# Interface mutations in a nanobody designed against a VapC family toxin

An arginine projects from one helix of the target site, placing a positive charge beside a hydrophobic patch of isoleucine and valine. The target was a VapC family toxin from a type II toxin-antitoxin system of Nevskiaceae.

Target sequence: MAVAVVDCSAFIACTLPDERPPPALPQALARVDFVVPALWPTEVANALWVALRKGRADDITLEVARRSLRSRTIEIEPSSIDRSLGDTLALAQRHQLTVYDASYLELALRRRIPLATLDEALAAAAAKVGVARL

Starting nanobody (VHH): QVQLVESGGGLVQAGGSLRLSCAASGSTSNIQLTGWYRQAPGKQRELVAAIFNGDYLFYADSVKGRFTLSRDNAKNTVYLQMNSLKPEDTAVYYCNVWRGTFYWGQGTQVTVSS

Modelled complex:
Amino acid sequence: MAVAVVDCSAFIACTLPDERPPPALPQALARVDFVVPALWPTEVANALWVALRKGRADDITLEVARRSLRSRTIEIEPSSIDRSLGDTLALAQRHQLTVYDASYLELALRRRIPLATLDEALAAAAAKVGVARL
Amino acid sequence: QVQLVESGGGLVQAGGSLRLSCAASGSTSNIQLTGWYRQAPGKQRELVAAIFNGDYLFYADSVKGRFTLSRDNAKNTVYLQMNSLKPEDTAVYYCNVWRGTFYWGQGTQVTVSS
């Protein structure tokens, strides 16, 4: 199975019933295992919780999320202070990203794997550094 | 890539029955989940019932014992049998399916008169 870095925005867009992701994205996510930064599980849980509180999600949304994750392997990269203050921070400064978004970019760049995101700033930064977009 | 057509709505007296259909066409392989939602005027859309591969995942408390889901795999169609209808069941009923993302139908009106 191929691997990709999949940020929270891309995963959530395929999971929430009121989202309309680009048609190619759900197909692309179905063909990959995920590699994600350590913050990803918390970010996903928070996005789902916010959606639940706003009435955008329900118990079926949670079941969809669980099923999506069960169908693949999720590799969670441990955090590192040296990496966070080194390459990740440098990418954030260079491309005017949050450090959180830069962590996705740093991971994709270091692992030499594609990045799936619906965040346009992150996608633009990925293109500039030669990270393929999933 | 998935098109959904709801049918079976209409006007019915309280205590009556209707059967709604959600027919899927297009790229229908790997549809694993079908949901029925409803939206009354001035209210938020609410989940009514959902089915996964022939297993029922959810019925809203307000419809338990009155509504039943079933599936015809040959026709790619999920049915919502609505019995003992009440005026508060009046709404536009929408189906959706999940196939990597959600796809929605256009809705069918159900009106339950007193």
């Amino acid at each position: 199975m191929a691997v990709a870095v999949v940020d929270c925005s891309a995963f959530i867009a395929c999971t929430l019933p009121d989202e309309r992701p680009p048609p190619a994205l759900p197909q692309a996510l179905a063909r990959v295992d995920f590699v994600v930064p350590a913050l990803w599980p918390t970010e996903v849980a928070n996005a789902l919780w916010v959606a639940l509180r706003k009435g955008r999600a329900d118990d079926i949304t949670l079941e969809v999320a669980r099923r999506s994750l069960r169908s693949r392997t999720i590799e969670i990269e441990p955090s590192s202070i040296d990496r966070s203050l080194g390459d990740t921070l440098a990418l954030a400064q260079r491309h005017q990203l949050t450090v959180y978004d830069a962590s996705y970019l740093e991971l994709a760049l270091r692992r030499r794997i594609p990045l799936a995101t619906l965040d346009e700033a992150l996608a633009a930064a990925a293109a500039k550094v030669g990270v393929a977009r999933l | 890539q998935v098109q959904l057509v709801e049918s079976g709505g209409g006007l019915v007296q309280a205590g009556g029955s209707l059967r709604l259909s959600c027919a899927a066409s297009g790229s229908t392989s790997n549809i694993q989940l079908t949901g029925w939602y409803r939206q009354a005027p001035g209210k938020q859309r609410e989940l009514v019932a959902a089915i996964f591969n022939g297993d029922y995942l959810f019925y809203a408390d307000s419809v338990k014992g009155r509504f039943t889901l079933s599936r015809d795999n040959a026709k790619n169609t999920v049915y919502l049998q609505m019995n003992s209808l009440k005026p508060e069941d009046t709404a536009v009923y929408y189906c959706n399916v999940w196939r990597g993302t959600f796809y929605w139908g256009q809705g069918t009106q159900v009106t339950v008169s007193s």

All structures and binding effects were computed rather than measured, and experiments might disagree. Residues are numbered sequentially along each chain, not by an antibody scheme. Each variant was made from the best design so far.

## Phe52→Met and Phe58→Val

In the binder's CDR2, Phe52 lay against target Arg67, while Phe58 grazed target Asp59 and Ile60. Replacing them with methionine and valine was expected to lower affinity greatly. No reliable binding pose emerged, perhaps because two aromatic surfaces were lost together. The starting design was retained.

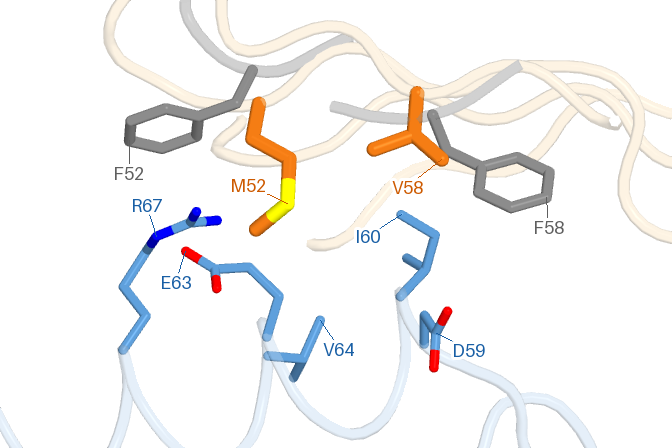
Phe52→Met and Phe58→Val overlaid on the earlier pose, with old side chains gray, new ones orange, and target residues including Ile60 and Arg67 blue. The close-ups each come from a single predicted structure, whose polar contacts are dashed; the text goes by what most predictions agree on, which may be fewer bonds.

## Tyr56→Glu and Trp98→Tyr

Binder Tyr56 in CDR2 had no steady target contact, whereas Trp98 in CDR3 hydrogen-bonded to the backbone of target Cys14 and rested on Val64. The predicted effect of the two mutations on binding was positive, and both were carried forward.

Tyr98 preserved the tryptophan's contacts, and binder Phe52 now reached target Val64. Glu56 formed a salt bridge with target Arg67, which plausibly outweighed repulsion from nearby target Glu63, although neither mutation was tested alone.

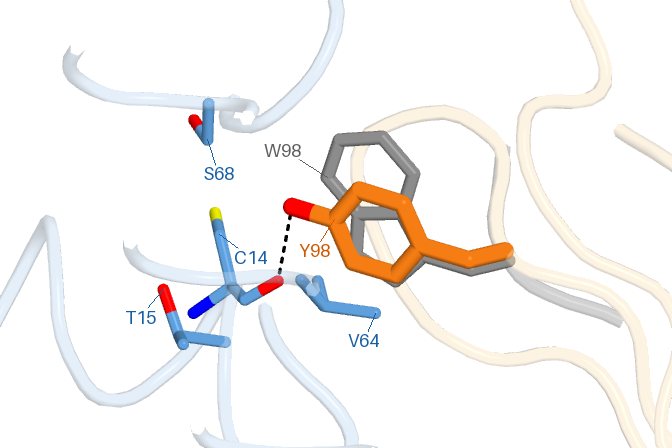
Trp98→Tyr beside target Cys14, Thr15, Val64 and Ser68.

## Gly100→Pro and Phe102→Ile

In the binder's CDR3, Gly100 lightly touched target Cys14 and Pro26, and Phe102 covered target Thr15, Leu16 and Pro17. The changes sharply decreased predicted affinity and were discarded. The complex could not be modelled with confidence. Proline may have distorted the loop, and branched isoleucine may have been a poor substitute for a flat ring.

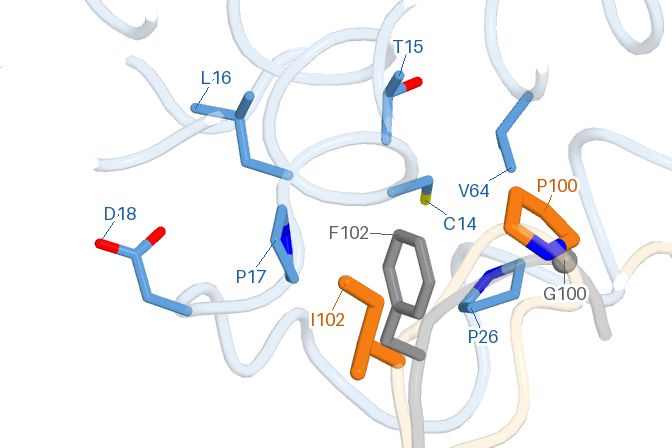
Gly100→Pro and Phe102→Ile overlaid on the earlier pose, near target Cys14, Pro17 and Pro26.

## Leu33→Glu and Tyr98→Arg

Binder Leu33 in CDR1 sat on target Ile60, while Tyr98 engaged target Cys14 and Val64. The variant was predicted to associate far less readily than the best design so far and was set aside. Its pose was uncertain, but burying charged groups against isoleucine and valine would probably carry a desolvation cost.

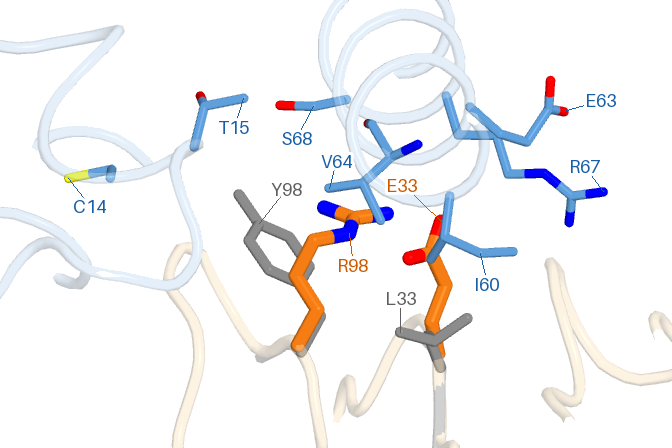
Leu33→Glu and Tyr98→Arg overlaid on the earlier pose, near target Cys14, Ile60 and Val64.

## Leu33→Gly and Gly100→Arg

These mutations replaced binder Leu33, which contacted target Ile60, and Gly100, which skirted target Cys14 and Pro26. They were expected to lower affinity substantially and were not kept. No dependable pose was found. Glycine presumably left Ile60 less covered, while arginine may have been too bulky for its place in CDR3.

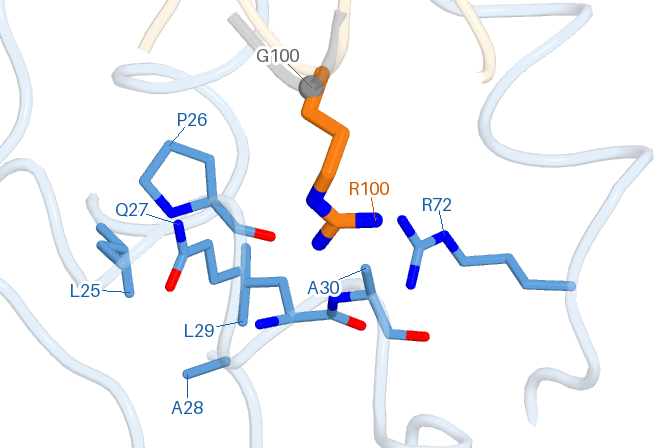
Gly100→Arg overlaid on the earlier pose, near target Pro26, Ala30 and Arg72.

## Phe52→Gln and Thr101→Phe

Binder Phe52 by now spanned target Ile60, Glu63, Val64 and Arg67, and Thr101 leaned on target Pro26. The computed effect of replacing both was strongly negative, and the pair was dropped. The binder could not be placed reliably. Polar glutamine probably covered the helix less well than a ring, though crowding at position 101 was also possible.

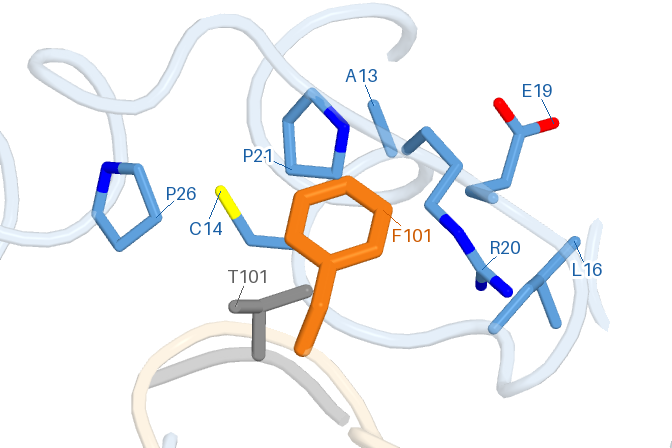
Thr101→Phe overlaid on the earlier pose, near target Cys14, Pro21 and Pro26.

## Tyr98→His and Phe102→Tyr

Binder Tyr98 bridged target Cys14 and Val64, and Phe102 lay along target Thr15 to Pro17. Exchanging the two rings did not appreciably alter predicted affinity, so the best design so far stood. His98 and Tyr102 reproduced the earlier contacts, including the hydrogen bond to the Cys14 backbone. Both positions apparently accepted other aromatic residues, and histidine, like tyrosine and tryptophan, can donate a hydrogen bond.

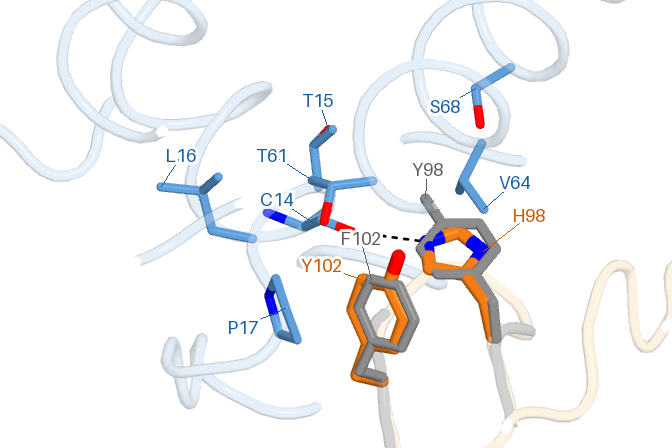
Tyr98→His and Phe102→Tyr beside target Cys14 to Pro17 and Val64.

## Phe58→His and Gly100→Val

Binder Phe58 rested against target Ile60, while Gly100 made only glancing contact with target Cys14 and Pro26. The variant was modelled as associating much less readily than the best design so far and was not adopted.

His58 still met Ile60, and Val100 reached target Pro26 and Ala30. Binder Thr101 and Phe102 also gained contact with target Cys14 and Val64, respectively. These contacts did not explain the loss. One possibility is that CDR3 relied on a backbone conformation that glycine adopts most easily.

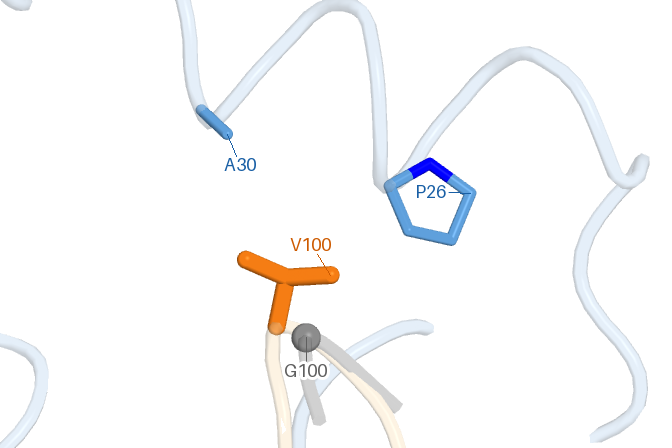
Gly100→Val beside target Pro26 and Ala30.

## Leu33→Val and Tyr98→Leu

Binder Leu33 covered target Ile60, and Tyr98 combined a hydrogen bond to target Cys14 with packing against Val64. Although both replacements were hydrophobic, they were expected to lower affinity markedly and were rejected. No well-defined pose resulted. Valine has a shorter reach than leucine, and a leucine side chain at position 98 cannot hydrogen-bond, so hydrophobicity alone seemed insufficient.

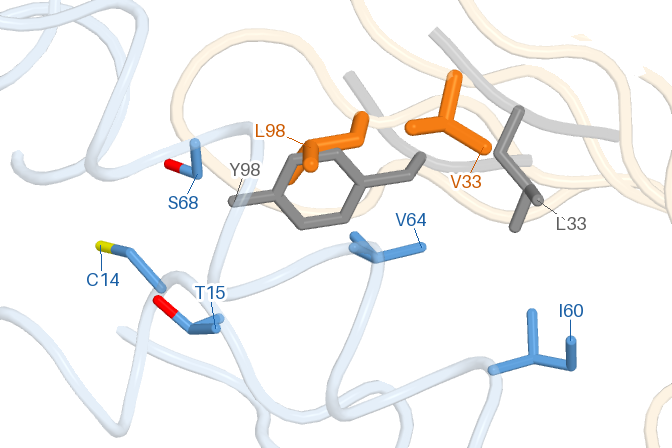
Leu33→Val and Tyr98→Leu with target Cys14, Ile60 and Val64.

## Phe52→Gln and Thr101→Arg

Binder Phe52 lay across the target helix from Ile60 to Arg67, and Thr101 touched target Pro26. The predicted effect of this pair was strongly negative, and neither mutation was kept.

Gln52 hydrogen-bonded to Arg67, Arg101 lay against target Pro21 and Pro26, and binder Phe102 reached target Val64. However, binder Glu56 lost its salt bridge to Arg67, along with its proximity to target Glu63. Every replacement of Phe52 had accompanied a large predicted loss, suggesting that its ring mattered, though it was never changed alone.

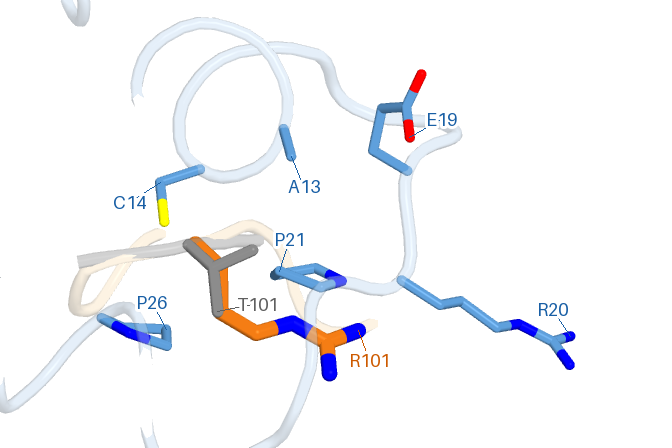
Thr101→Arg beside target Glu19, Arg20, Pro21 and Pro26.

## Phe58→Gln and Phe102→Gln

Binder Phe58 contacted target Ile60, and Phe102 covered target Thr15, Leu16 and Pro17. Changing both to glutamine greatly decreased computed affinity, and the variant was discarded. No convincing complex was obtained. A flexible amide may have been unable to replace the broad ring at position 102, although the two effects could not be separated.

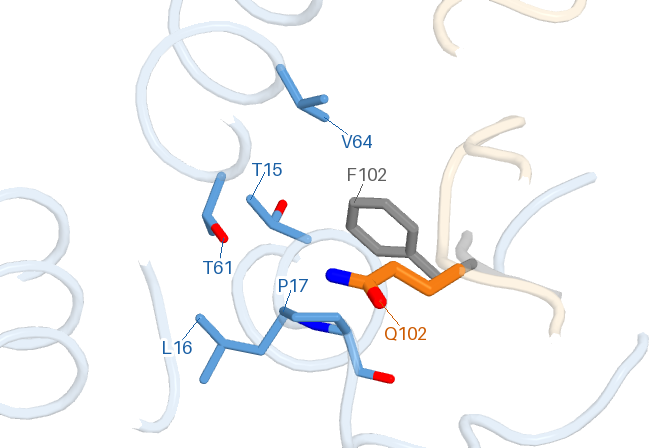
Phe102→Gln overlaid on the earlier pose, near target Thr15, Leu16 and Pro17.

## Asn53→Asp and Gly100→Ile

Binder Asn53 only brushed target Arg67, as Gly100 did target Cys14 and Pro26. The variant was predicted to associate far less readily than the best design so far, which was retained.

Asp53 formed a salt bridge with Arg67, and Ile100 contacted target Pro26 and Ala30. Binder Thr101 gained packing and a backbone hydrogen bond at target Cys14, and Phe102 reached target Val64. Elsewhere, binder Tyr37 lost its hydrogen bond to target Asp58, while binder Ala50 and Phe52 lost contact with target Ile60 and Val64, respectively. A side chain at position 100 may have shifted the binder's seating, consistent with the poor predictions whenever Gly100 was replaced.

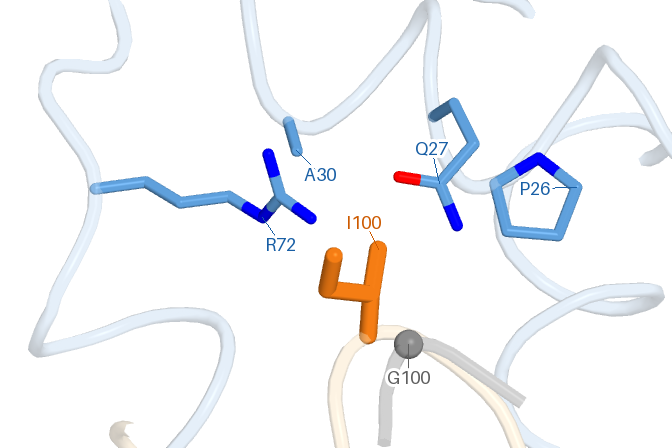
Gly100→Ile beside target Pro26, Gln27, Ala30 and Arg72.

## Gly54→Asp and Phe102→Trp

Binder Gly54 in CDR2 made no lasting target contact, and Phe102 lay over target Thr15 to Pro17. The two mutations were expected to raise affinity and were carried forward.

Asp54 formed a salt bridge with target Arg67. Trp102 hydrogen-bonded to the backbone of target Thr15 and pressed against Leu16, Pro17 and Val64. Its indole offers a larger aromatic face and an NH donor that phenylalanine lacks. Either mutation, or both, could have produced the gain.

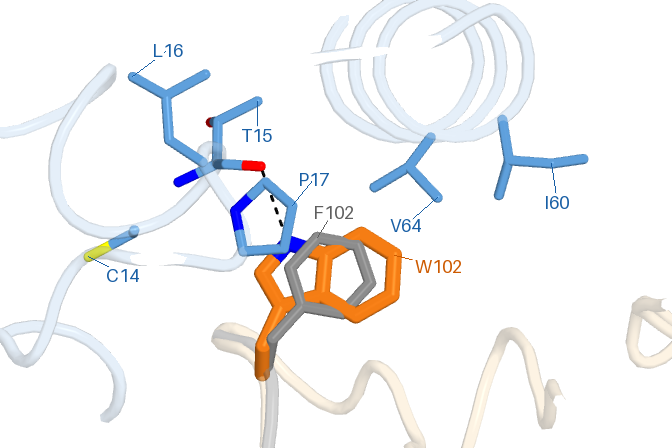
Phe102→Trp beside target Thr15, Leu16, Pro17 and Val64.

## Gln32→Leu and Phe58→His

Binder Gln32 in CDR1 scarcely reached target Val64, Arg67 and Ser68, while Phe58 sat on target Ile60. The modelled effect of the mutations was positive, and both were adopted.

Leu32 settled against Val64 and Arg67, probably extending the nonpolar cover over the helix, and His58 maintained contact with Ile60. The acceptance of His58 here suggested that Gly100→Val had been the more harmful partner in their earlier pairing.

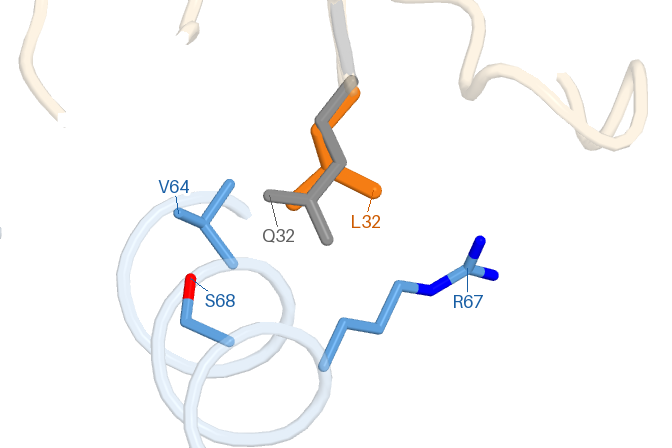
Gln32→Leu beside target Val64, Arg67 and Ser68.

## His58→Asn and Tyr98→Trp

Binder His58 touched target Ile60, and Tyr98 engaged target Cys14 and Val64. The changes left predicted affinity about the same and were not carried forward. Asn58 still contacted Ile60, so a ring appeared dispensable there. Trp98 kept the tyrosine's interactions and added target Ser68. Its neutral return hinted that the earlier gain owed more to Tyr56→Glu than to Trp98→Tyr.

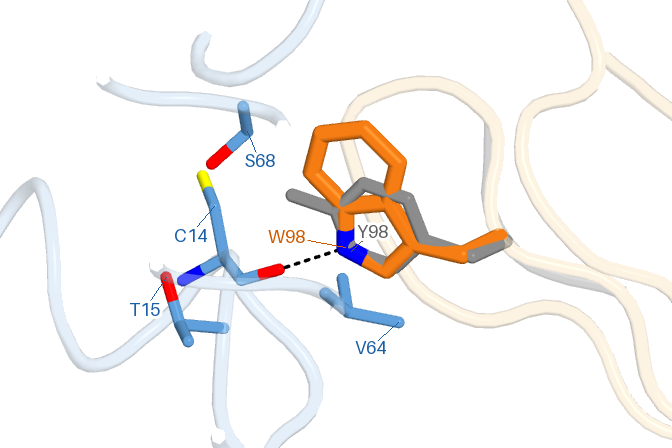
Tyr98→Trp beside target Cys14, Thr15, Val64 and Ser68.

## The design with Gln32→Leu, Gly54→Asp, Tyr56→Glu, Phe58→His, Trp98→Tyr and Phe102→Trp

The best design overall combined these six mutations. It was predicted to bind far better than the starting nanobody, and its interface was modelled with confidence.

Final sequence: QVQLVESGGGLVQAGGSLRLSCAASGSTSNILLTGWYRQAPGKQRELVAAIFNDDELHYADSVKGRFTLSRDNAKNTVYLQMNSLKPEDTAVYYCNVYRGTWYWGQGTQVTVSS

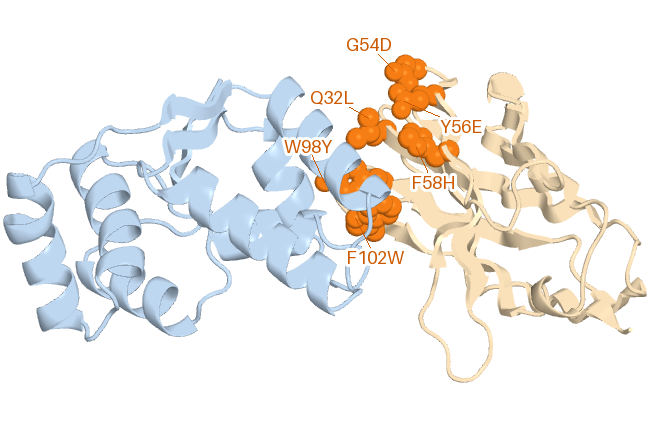
The final complex, with the target pale blue, the binder pale orange, and side chains that differ from the start as orange spheres.

The predictions favored hydrophobic cover over target Ile60 and Val64, supplied by binder Leu32, Leu33, Leu47 and Phe52, with acidic residues at binder positions 54 and 56 pairing with target Arg67. In CDR3, they favored a hydrogen-bonding aromatic residue at position 98, facing the target Cys14 backbone, and another ring at 102, where tryptophan also bonded to the target Thr15 backbone. Binder Thr101 rested on target Pro26, and framework Tyr37 and Trp104 hydrogen-bonded to target Asp58 and the Pro17 backbone, respectively. Binder position 58 was more permissive, accepting phenylalanine, histidine or asparagine.

Because mutations came in pairs, these preferences are inferences. Within that limit, the predictions disfavored shortening or charging binder Leu33, removing the rings at positions 52, 98 or 102, and replacing Gly100, even where a larger residue added contacts.